The surface we are looking at belongs to a predicted anti-sigma F protein from Desulfobacteraceae. It is a stretch of helices and loops where leucines, a methionine and a phenylalanine lie among charged side chains.

Here is the target: MISSTWSATLDSLISMQEHVSSLAVEAGATAKQSLSISLIVEEIAVNIINYAYDTEESQTITIEFDKDSDHIYISFIDTGYAFDPLSAEEPDTTKDLNDRQIGGLGLFLVKQMADDIKYNRCDNKNILTVTLNLTN

And here is our starting design, an 85-residue minibinder: SSREELDRELRHIIERIIEALIGLRSVPYSDIRREIEDIERILVRFKRLIFENPFSDDQRFFLMRDKRRLVFVREYLEFQLEEAA

The predicted pose of the binder on its target:
């Protein structure tokens, strides 16, 4: 298990994506999976930046990467307010751009690309874990 | 009226992006090339709208996210096409 921490800012996004994608390729992820992982990291990290740390400075995102012979596990950890993103509604195109539910669309896409996704709240941390199957 | 037309056009493009995302894994092989072509036309239109119109930094941020999602769909379908070949 490899754990790395970044400032919860948009400036950190490319570094997070490169780090996780590199680890996934080393674990045997395909090019198509690497593309999906880069998008998954962006959607989840941007949600954390925008929702979990509403008014506080110097907040962080920790990403834990783990694998077994058949799976990759990527956990996104923040210390913001408790928020289960899996309770979000499906995308709704009838709202204007400012009213659109950001977490709903991004998380819907993550659910499409990941083989599993689970939320846990523990020790004042939000933990969102994405699983990708290494077969196929 | 000009603002109303822009809003309708953006809503239509965003609706099409959401439809493409929802159906991404369900595109029949025989339709993949057509879907890629449609996505490319939407991208050209979307990039033009983003460039030609004054948006706030926040609005531009969300529009660019939607653009990256559409680029992702195109690339995903390109991989799907290559795998089936």
């Amino acid at each position: 298990m490899i754990s790395s921490t970044w400032s919860a800012t948009l400036d950190s996004l490319i570094s997070m994506q490169e780090h996780v994608s590199s680890l996934a390729v080393e674990a045997g992820a395909t090019a198509k999976q690497s593309l999906s992982i880069s998008l998954i990291v962006e959607e989840i990290a941007v949600n954390i930046i925008n929702y979990a740390y509403d008014t506080e400075e110097s907040q962080t995102i920790t990403i834990e990467f783990d694998k077994d012979s058949d799976h990759i596990y990527i956990s996104f950890i923040d210390t913001g307010y408790a928020f289960d993103p899996l309770s979000a509604e499906e995308p709704d195109t009838t709202k204007d751009l400012n009213d659109r539910q950001i977490g709903g669309l991004g998380l819907f896409l993550v659910k499409q690309m990941a083989d599993d996704i689970k939320y846990n709240r523990c020790d004042n941390k939000n933990i969102l874990t994405v699983t990708l199957n290494l077969t196929n | 009226s000009s603002r109303e037309e822009l809003d309708r056009e953006l809503r239509h493009i965003i609706e099409r992006i959401i439809e493409a995302l929802i159906g991404l894994r369900s595109v029949p092989y025989s339709d993949i090339r057509r879907e890629i072509e449609d996505i490319e036309r939407i991208l050209v239109r979307f990039k033009r709208l983003i460039f030609e119109n004054p948006f706030s930094d926040d609005q531009r941020f969300f529009l660019m996210r939607d653009k990256r999602r559409l680029v992702f769909v195109r690339e995903y379908l390109e991989f799907q096409l290559e795998e089936a070949a």

Every structure and every effect on binding here is computed, and none has been tested at the bench.

The binder's first helix lies against target Leu97, Leu105, Phe108 and Leu109, while its third runs past target Glu43, Leu39 and Leu35 to Lys32. Each candidate carries mutations in the binder, made on the best design so far, which we'll call the current lead.

We begin with Ile18→Val, Phe72→Leu and Phe79→Asn, which the modeling suggests greatly loosen binding. Binder Phe72 had rested on target Leu35, Leu39 and Met113, and Phe79 on target Ala31, Lys32 and Leu35. All three mutations remove nonpolar surface, a plausible cause, but the candidate cannot be placed reliably on the target.

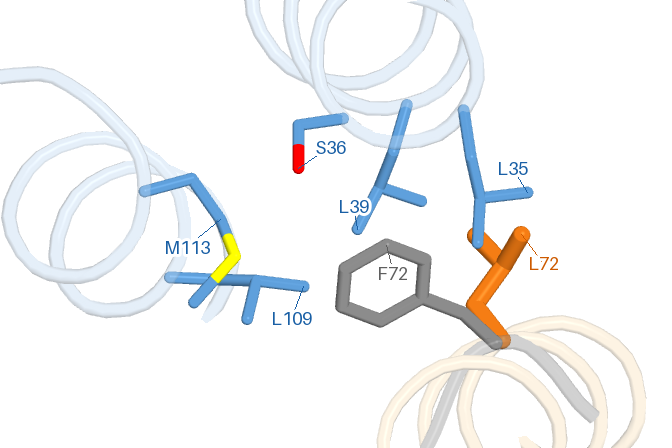
Phe72→Leu, overlaid on the lead's pose near target Leu35, Leu39 and Met113, with the old side chain gray, the new one orange and target residues blue. Dashes in these pictures mark polar contacts in a single prediction; some don't hold up in repeat predictions, and the text doesn't count them.

For Glu15→Tyr with Glu83→Trp, the computed outcome is strongly negative. The tyrosine settles against target Thr93, which the glutamate only grazed, but the tryptophan gives up a salt bridge to target Lys32 and finds no stable partner. Binder Leu21 also loses its backbone hydrogen bond to target Gln112, and these losses seem to outweigh the new packing.

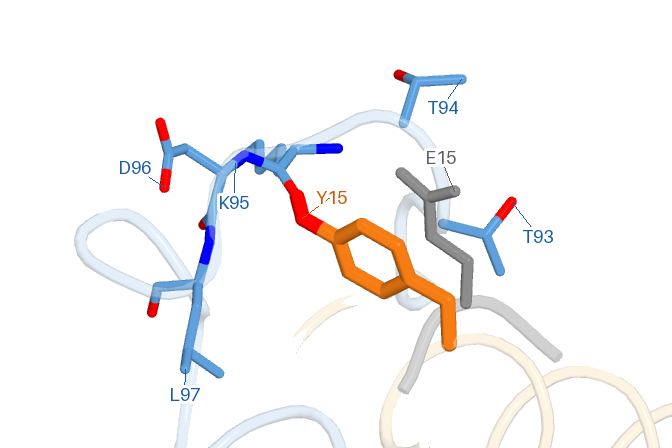
Glu15→Tyr beside target Thr93 through Leu97.

Set Phe62→Tyr, Arg69→Phe and Tyr76→Leu against the current lead, and the predicted advantage goes heavily to the lead. Phenylalanine cannot reproduce binder Arg69's salt bridge to target Glu43, and leucine offers less surface than Tyr76 did to target Lys32 and Met113. Either might matter, though there is no dependable complex to inspect.

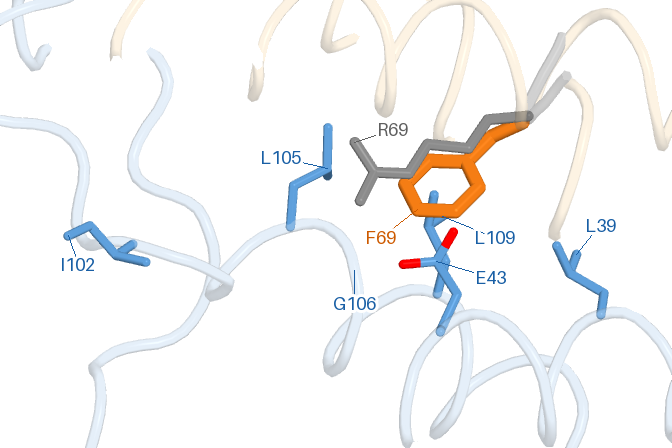
Arg69→Phe among target Leu39, Glu43, Leu105 and Leu109.

In the mutant with Arg25→Gln, Phe61→Tyr and Phe72→Tyr, predicted binding is sharply diminished. Binder Arg25 had hydrogen-bonded to the backbone of target Gln112, and both phenylalanines had nonpolar partners. Burying hydroxyls there could be costly, but the new contacts are too uncertain to tell.

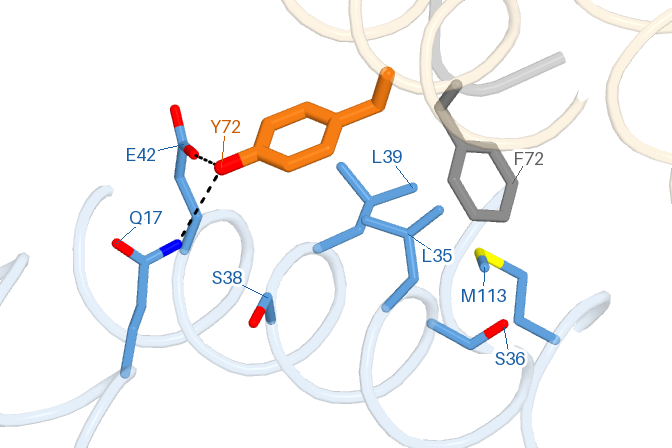
Phe72→Tyr near target Leu35, Ser36, Leu39 and Met113.

The modeled complex suggests that Arg65→Tyr with Phe79→Tyr loosens binding relative to the lead. Binder position 79 keeps its neighbors, while position 65 trades a salt bridge with target Glu43 for a hydrogen bond. That trade may contribute, as may the loss of contacts with target Gln112.

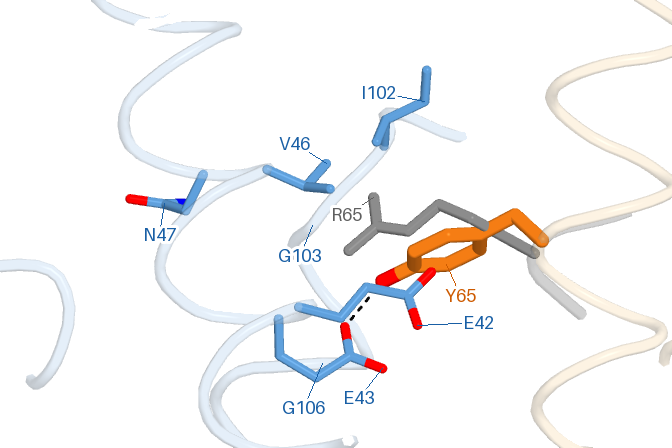
Arg65→Tyr beside target Glu43 and Val46.

Next, Ile14→Gln, Phe72→Leu and Glu83→Asn compute as very unfavorable for binding. They put a polar group where isoleucine met target Leu97, remove the ring facing target Leu39, and neutralize the partner of target Lys32. No trustworthy arrangement emerges, and we cannot divide the blame.

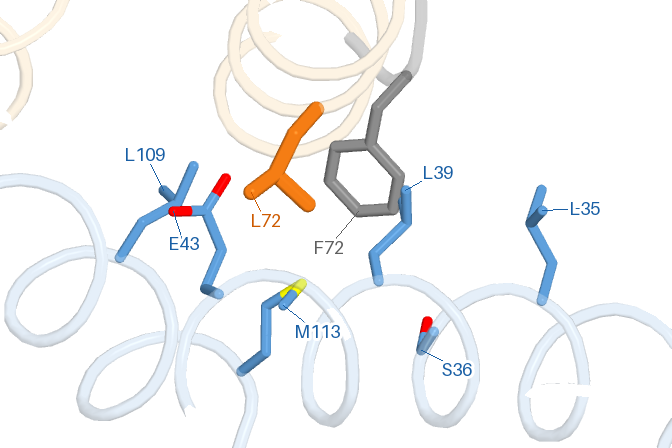
Phe72→Leu with target Leu35, Leu39, Leu109 and Met113.

Between the lead and a candidate with Glu15→Met, Leu21→Glu and Phe79→His, the prediction favors the lead by a wide margin. Binder Leu21 had leaned on target Leu109, and a carboxylate would probably pay to shed its water there. That remains an inference, since the candidate's placement is unresolved.

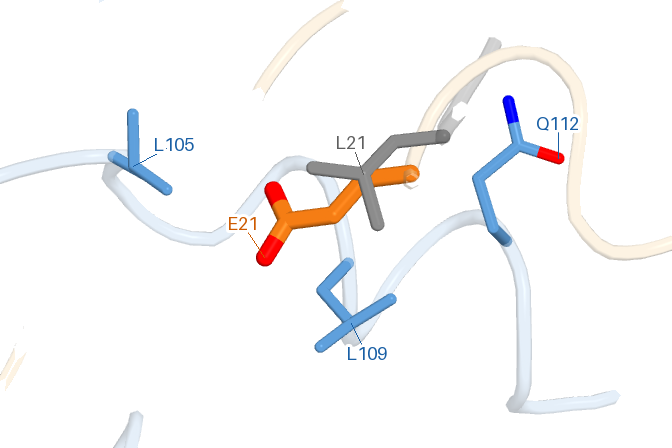
Leu21→Glu near target Leu105, Leu109 and Gln112.

With Ile22→Leu and Phe72→Gly, modeled binding is diminished. The leucine still lies against target Phe108, but glycine hardly reaches target Leu35, Leu39 and Met113. The vacated patch looks the likelier cause, and glycine also tends to destabilize a helix.

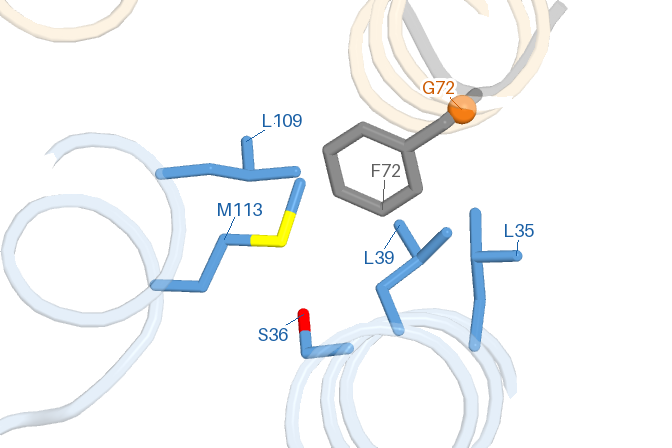
Phe72→Gly opposite target Leu35, Leu39 and Met113.

Now take Ile18→Trp, Ile22→Glu and Arg65→Gln, where the model points to looser binding. The tryptophan extends its reach to target Pro91 and Phe108. However, binder position 22 lets go of that phenylalanine, and position 65 loses its salt bridge to target Glu43, so the larger ring apparently fails to make up the difference.

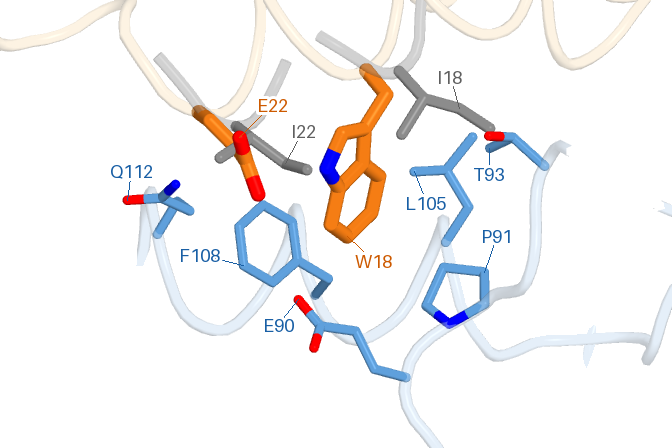
Ile18→Trp and Ile22→Glu around target Pro91, Thr93, Leu105, Phe108 and Gln112.

The calculation for Glu15→Tyr, Arg68→Tyr and Arg69→Leu comes out strongly negative. The two binder arginines had paired with target Glu42 and Glu43, respectively. Removing both charges may leave that acidic patch poorly matched, although the model offers no credible geometry to confirm it.

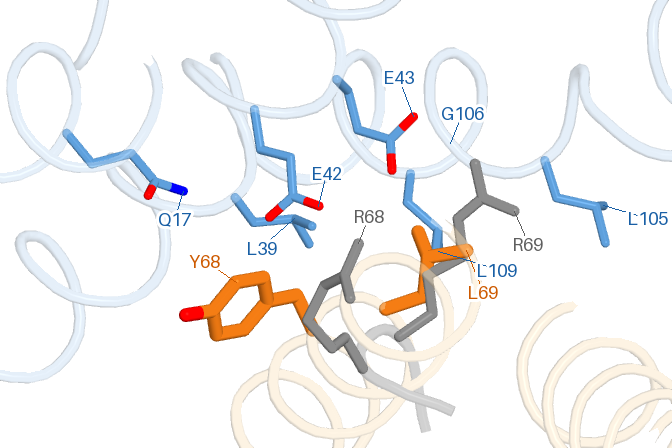
Arg69→Leu and Arg68→Tyr near target Leu39, Glu42 and Glu43.

Compare Ile18→Phe, Gln59→Leu and Phe72→Trp with the current lead, and the lead has the predicted advantage. The tryptophan keeps the old ring's partners and hydrogen-bonds to the backbone of target Leu35. The leucine meets target Leu97, and the new phenylalanine exchanges target Thr93 for Pro91. These contacts don't readily explain the decline.

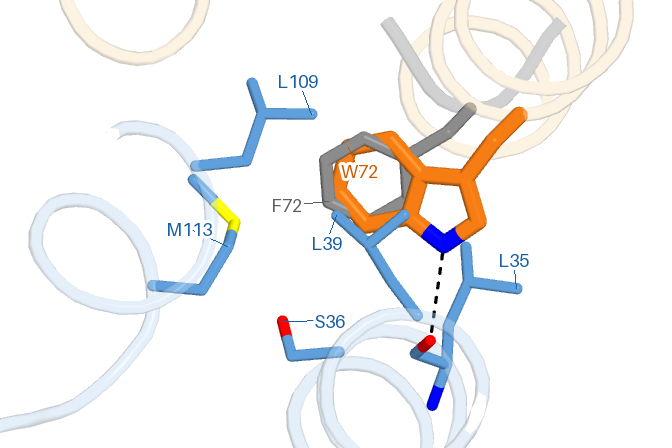
Phe72→Trp among target Leu35, Ser36, Leu39 and Met113.

In the candidate bearing Ile22→Thr, Phe79→Tyr and Gln80→His, predicted binding is roughly preserved. Threonine largely withdraws from target Phe108, while the tyrosine keeps the old packing and histidine keeps the hydrogen bond to target Lys32. Gains and losses elsewhere may cancel, and the starting design remains our lead.

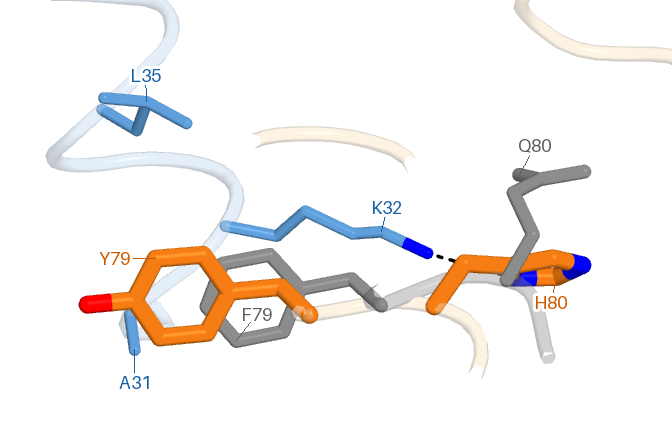
Phe79→Tyr and Gln80→His beside target Ala31, Lys32 and Leu35.

The modeled complex suggests that Leu21→Ala with Gln80→Arg tightens binding. Alanine loses the backbone hydrogen bond to target Gln112 but touches target Phe108 as well as Leu109. Arginine lies along target Lys32, where glutamine had made a hydrogen bond. Contacts shift along the binder's first helix, so the smaller side chain may let it seat differently, though neither mutation is tested alone. Both are carried forward in the new lead.

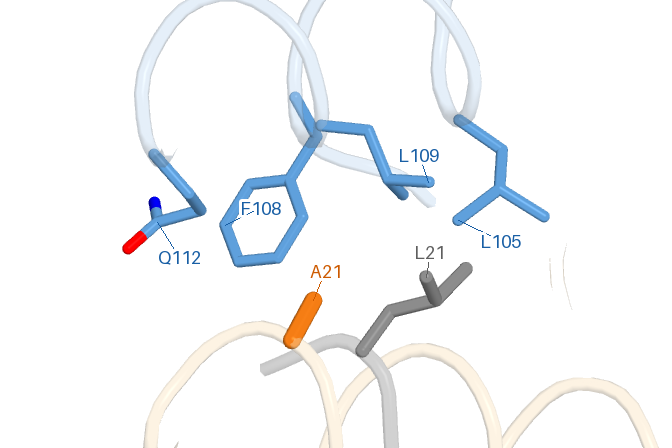
Leu21→Ala near target Phe108, Leu109 and Gln112.

On that background, the computed outcome of Arg65→Gln, Arg68→Lys and Arg69→Tyr is positive for binding. Binder positions 65 and 69 surrender their salt bridges to target Glu43, but the lysine now pairs with both target Glu42 and Glu43. The tyrosine retains packing against target Leu105 and Leu109, adds Leu39, and hydrogen-bonds to target Glu43 and the backbone of Gly106.

This looks like a division of labor, with lysine supplying the charge and tyrosine fitting a site that is part greasy and part polar. The credit belongs to the three mutations together, and all pass into the current lead.

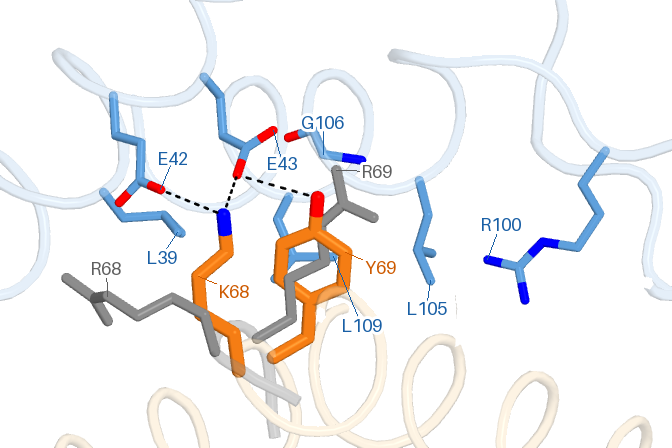
Arg69→Tyr and Arg68→Lys among target Leu39, Glu42, Glu43, Gly106 and Leu109.

Put Ile14→Thr, Ile22→Glu and Phe79→Tyr against this lead, and the prediction is about a tie. Threonine only brushes target Thr93 and Arg100, where isoleucine had packed, and the other two positions keep their partners. A new salt bridge from binder Arg11 to target Asp96 may compensate. The lead stays as it is.

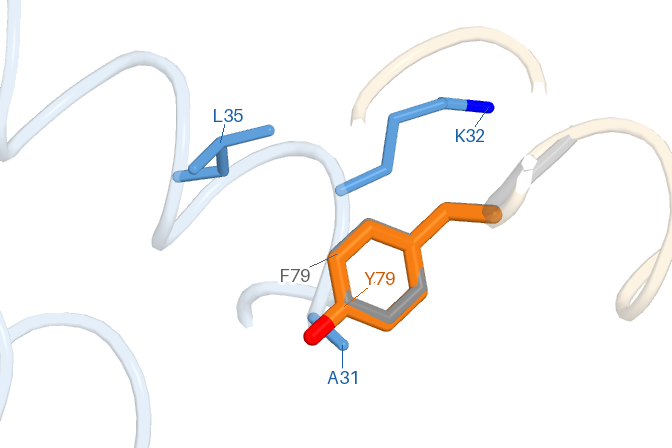
Phe79→Tyr alongside target Ala31, Lys32 and Leu35.

With Ile18→Asp, Arg25→Gly and Phe62→Asp, expected binding is greatly diminished. In the lead, binder Ile18 covers target Pro91, Leu105 and Phe108, Arg25 pairs with target Asp115, and Phe62 lies across target Arg100 through Ile102. Short acids and a glycine seem poor substitutes, and the model finds no convincing fit.

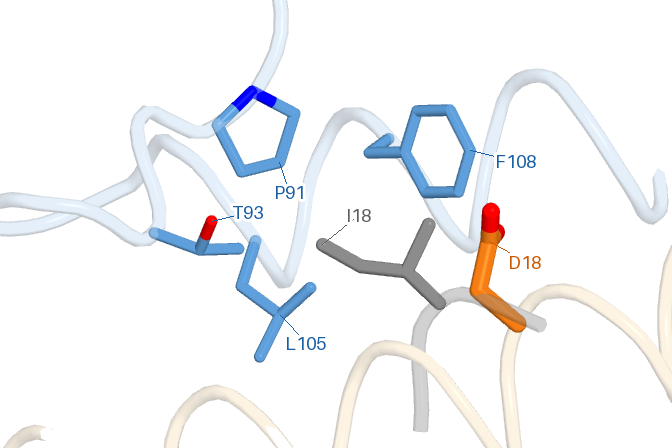
Ile18→Asp, overlaid on the lead's pose near target Pro91, Thr93, Leu105 and Phe108.

Modeling indicates that Arg3→Glu, Ile14→Thr and Asp66→Gly loosen binding. Binder position 3 has no lasting contact either way, threonine retreats from target Thr93 and Arg100, and glycine removes a salt bridge to that arginine. Since Ile14→Thr appeared in a tie earlier, suspicion falls on the glycine, without proof.

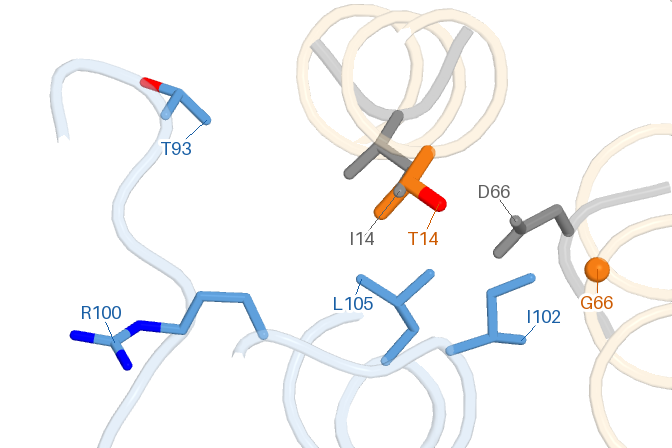
Ile14→Thr and Asp66→Gly near target Thr93, Arg100 and Ile102.

For Ile22→Glu, Tyr69→Lys and Tyr76→Trp, the computed result is strongly negative. The glutamate stays on target Phe108. Lysine forms a salt bridge with target Glu43, yet loses the tyrosine's contact with target Leu39 and its hydrogen bond to Gly106. The tryptophan leaves target Met113 for Leu35 and Ser36. Charge alone may not replace the ring at binder position 69, though the other mutations could share responsibility.

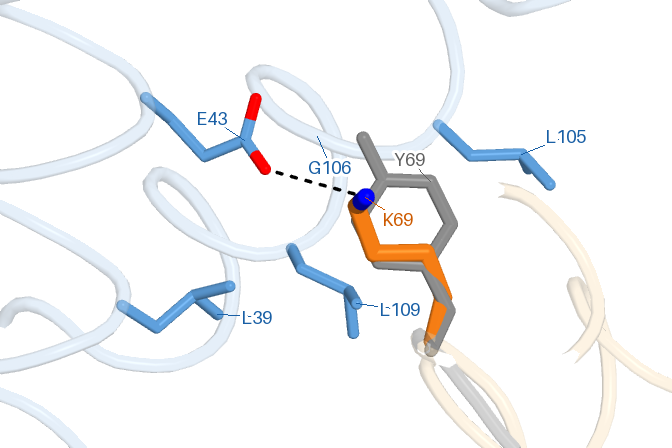
Tyr69→Lys among target Leu39, Glu43, Leu105, Gly106 and Leu109.

So the best design overall carries Leu21→Ala, Arg65→Gln, Arg68→Lys, Arg69→Tyr and Gln80→Arg, and it is predicted to bind far better than the start.

Its sequence is: SSREELDRELRHIIERIIEAAIGLRSVPYSDIRREIEDIERILVRFKRLIFENPFSDDQRFFLMQDKKYLVFVREYLEFRLEEAA

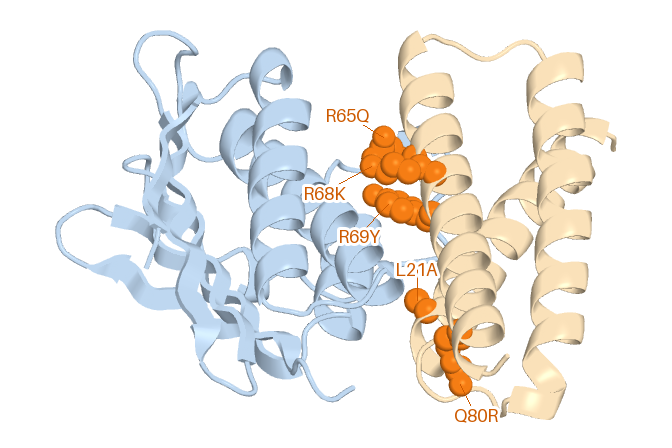
The whole final complex, with the target pale blue, the binder pale orange and side chains that differ from the start as orange spheres.

What, then, does this target want? Along the binder's third helix, the predictions favor a row of aromatic side chains: Phe72 over target Leu35, Leu39 and Met113, Tyr76 and Phe79 beside target Lys32, and Tyr69 combining packing with hydrogen bonds. Tyrosine appears tolerable at binder position 79. Around that row they favor complementary charges, with binder Lys68 facing target Glu42 and Glu43, Asp66 facing target Arg100, Glu83 facing target Lys32, and Arg25 facing target Asp115.

On the binder's first helix, they favor nonpolar Ile18 and a small Ala21, the latter tested only alongside Arg80, while positions 14 and 22 seem more forgiving. Because the mutations came in groups, the cautions are inferences too. The predictions argue against acids at binder positions 18, 21 and 62, against stripping charged partners from the target without replacing them, and against exchanging Phe72, since every candidate that did so fared worse, whether the replacement was smaller or larger.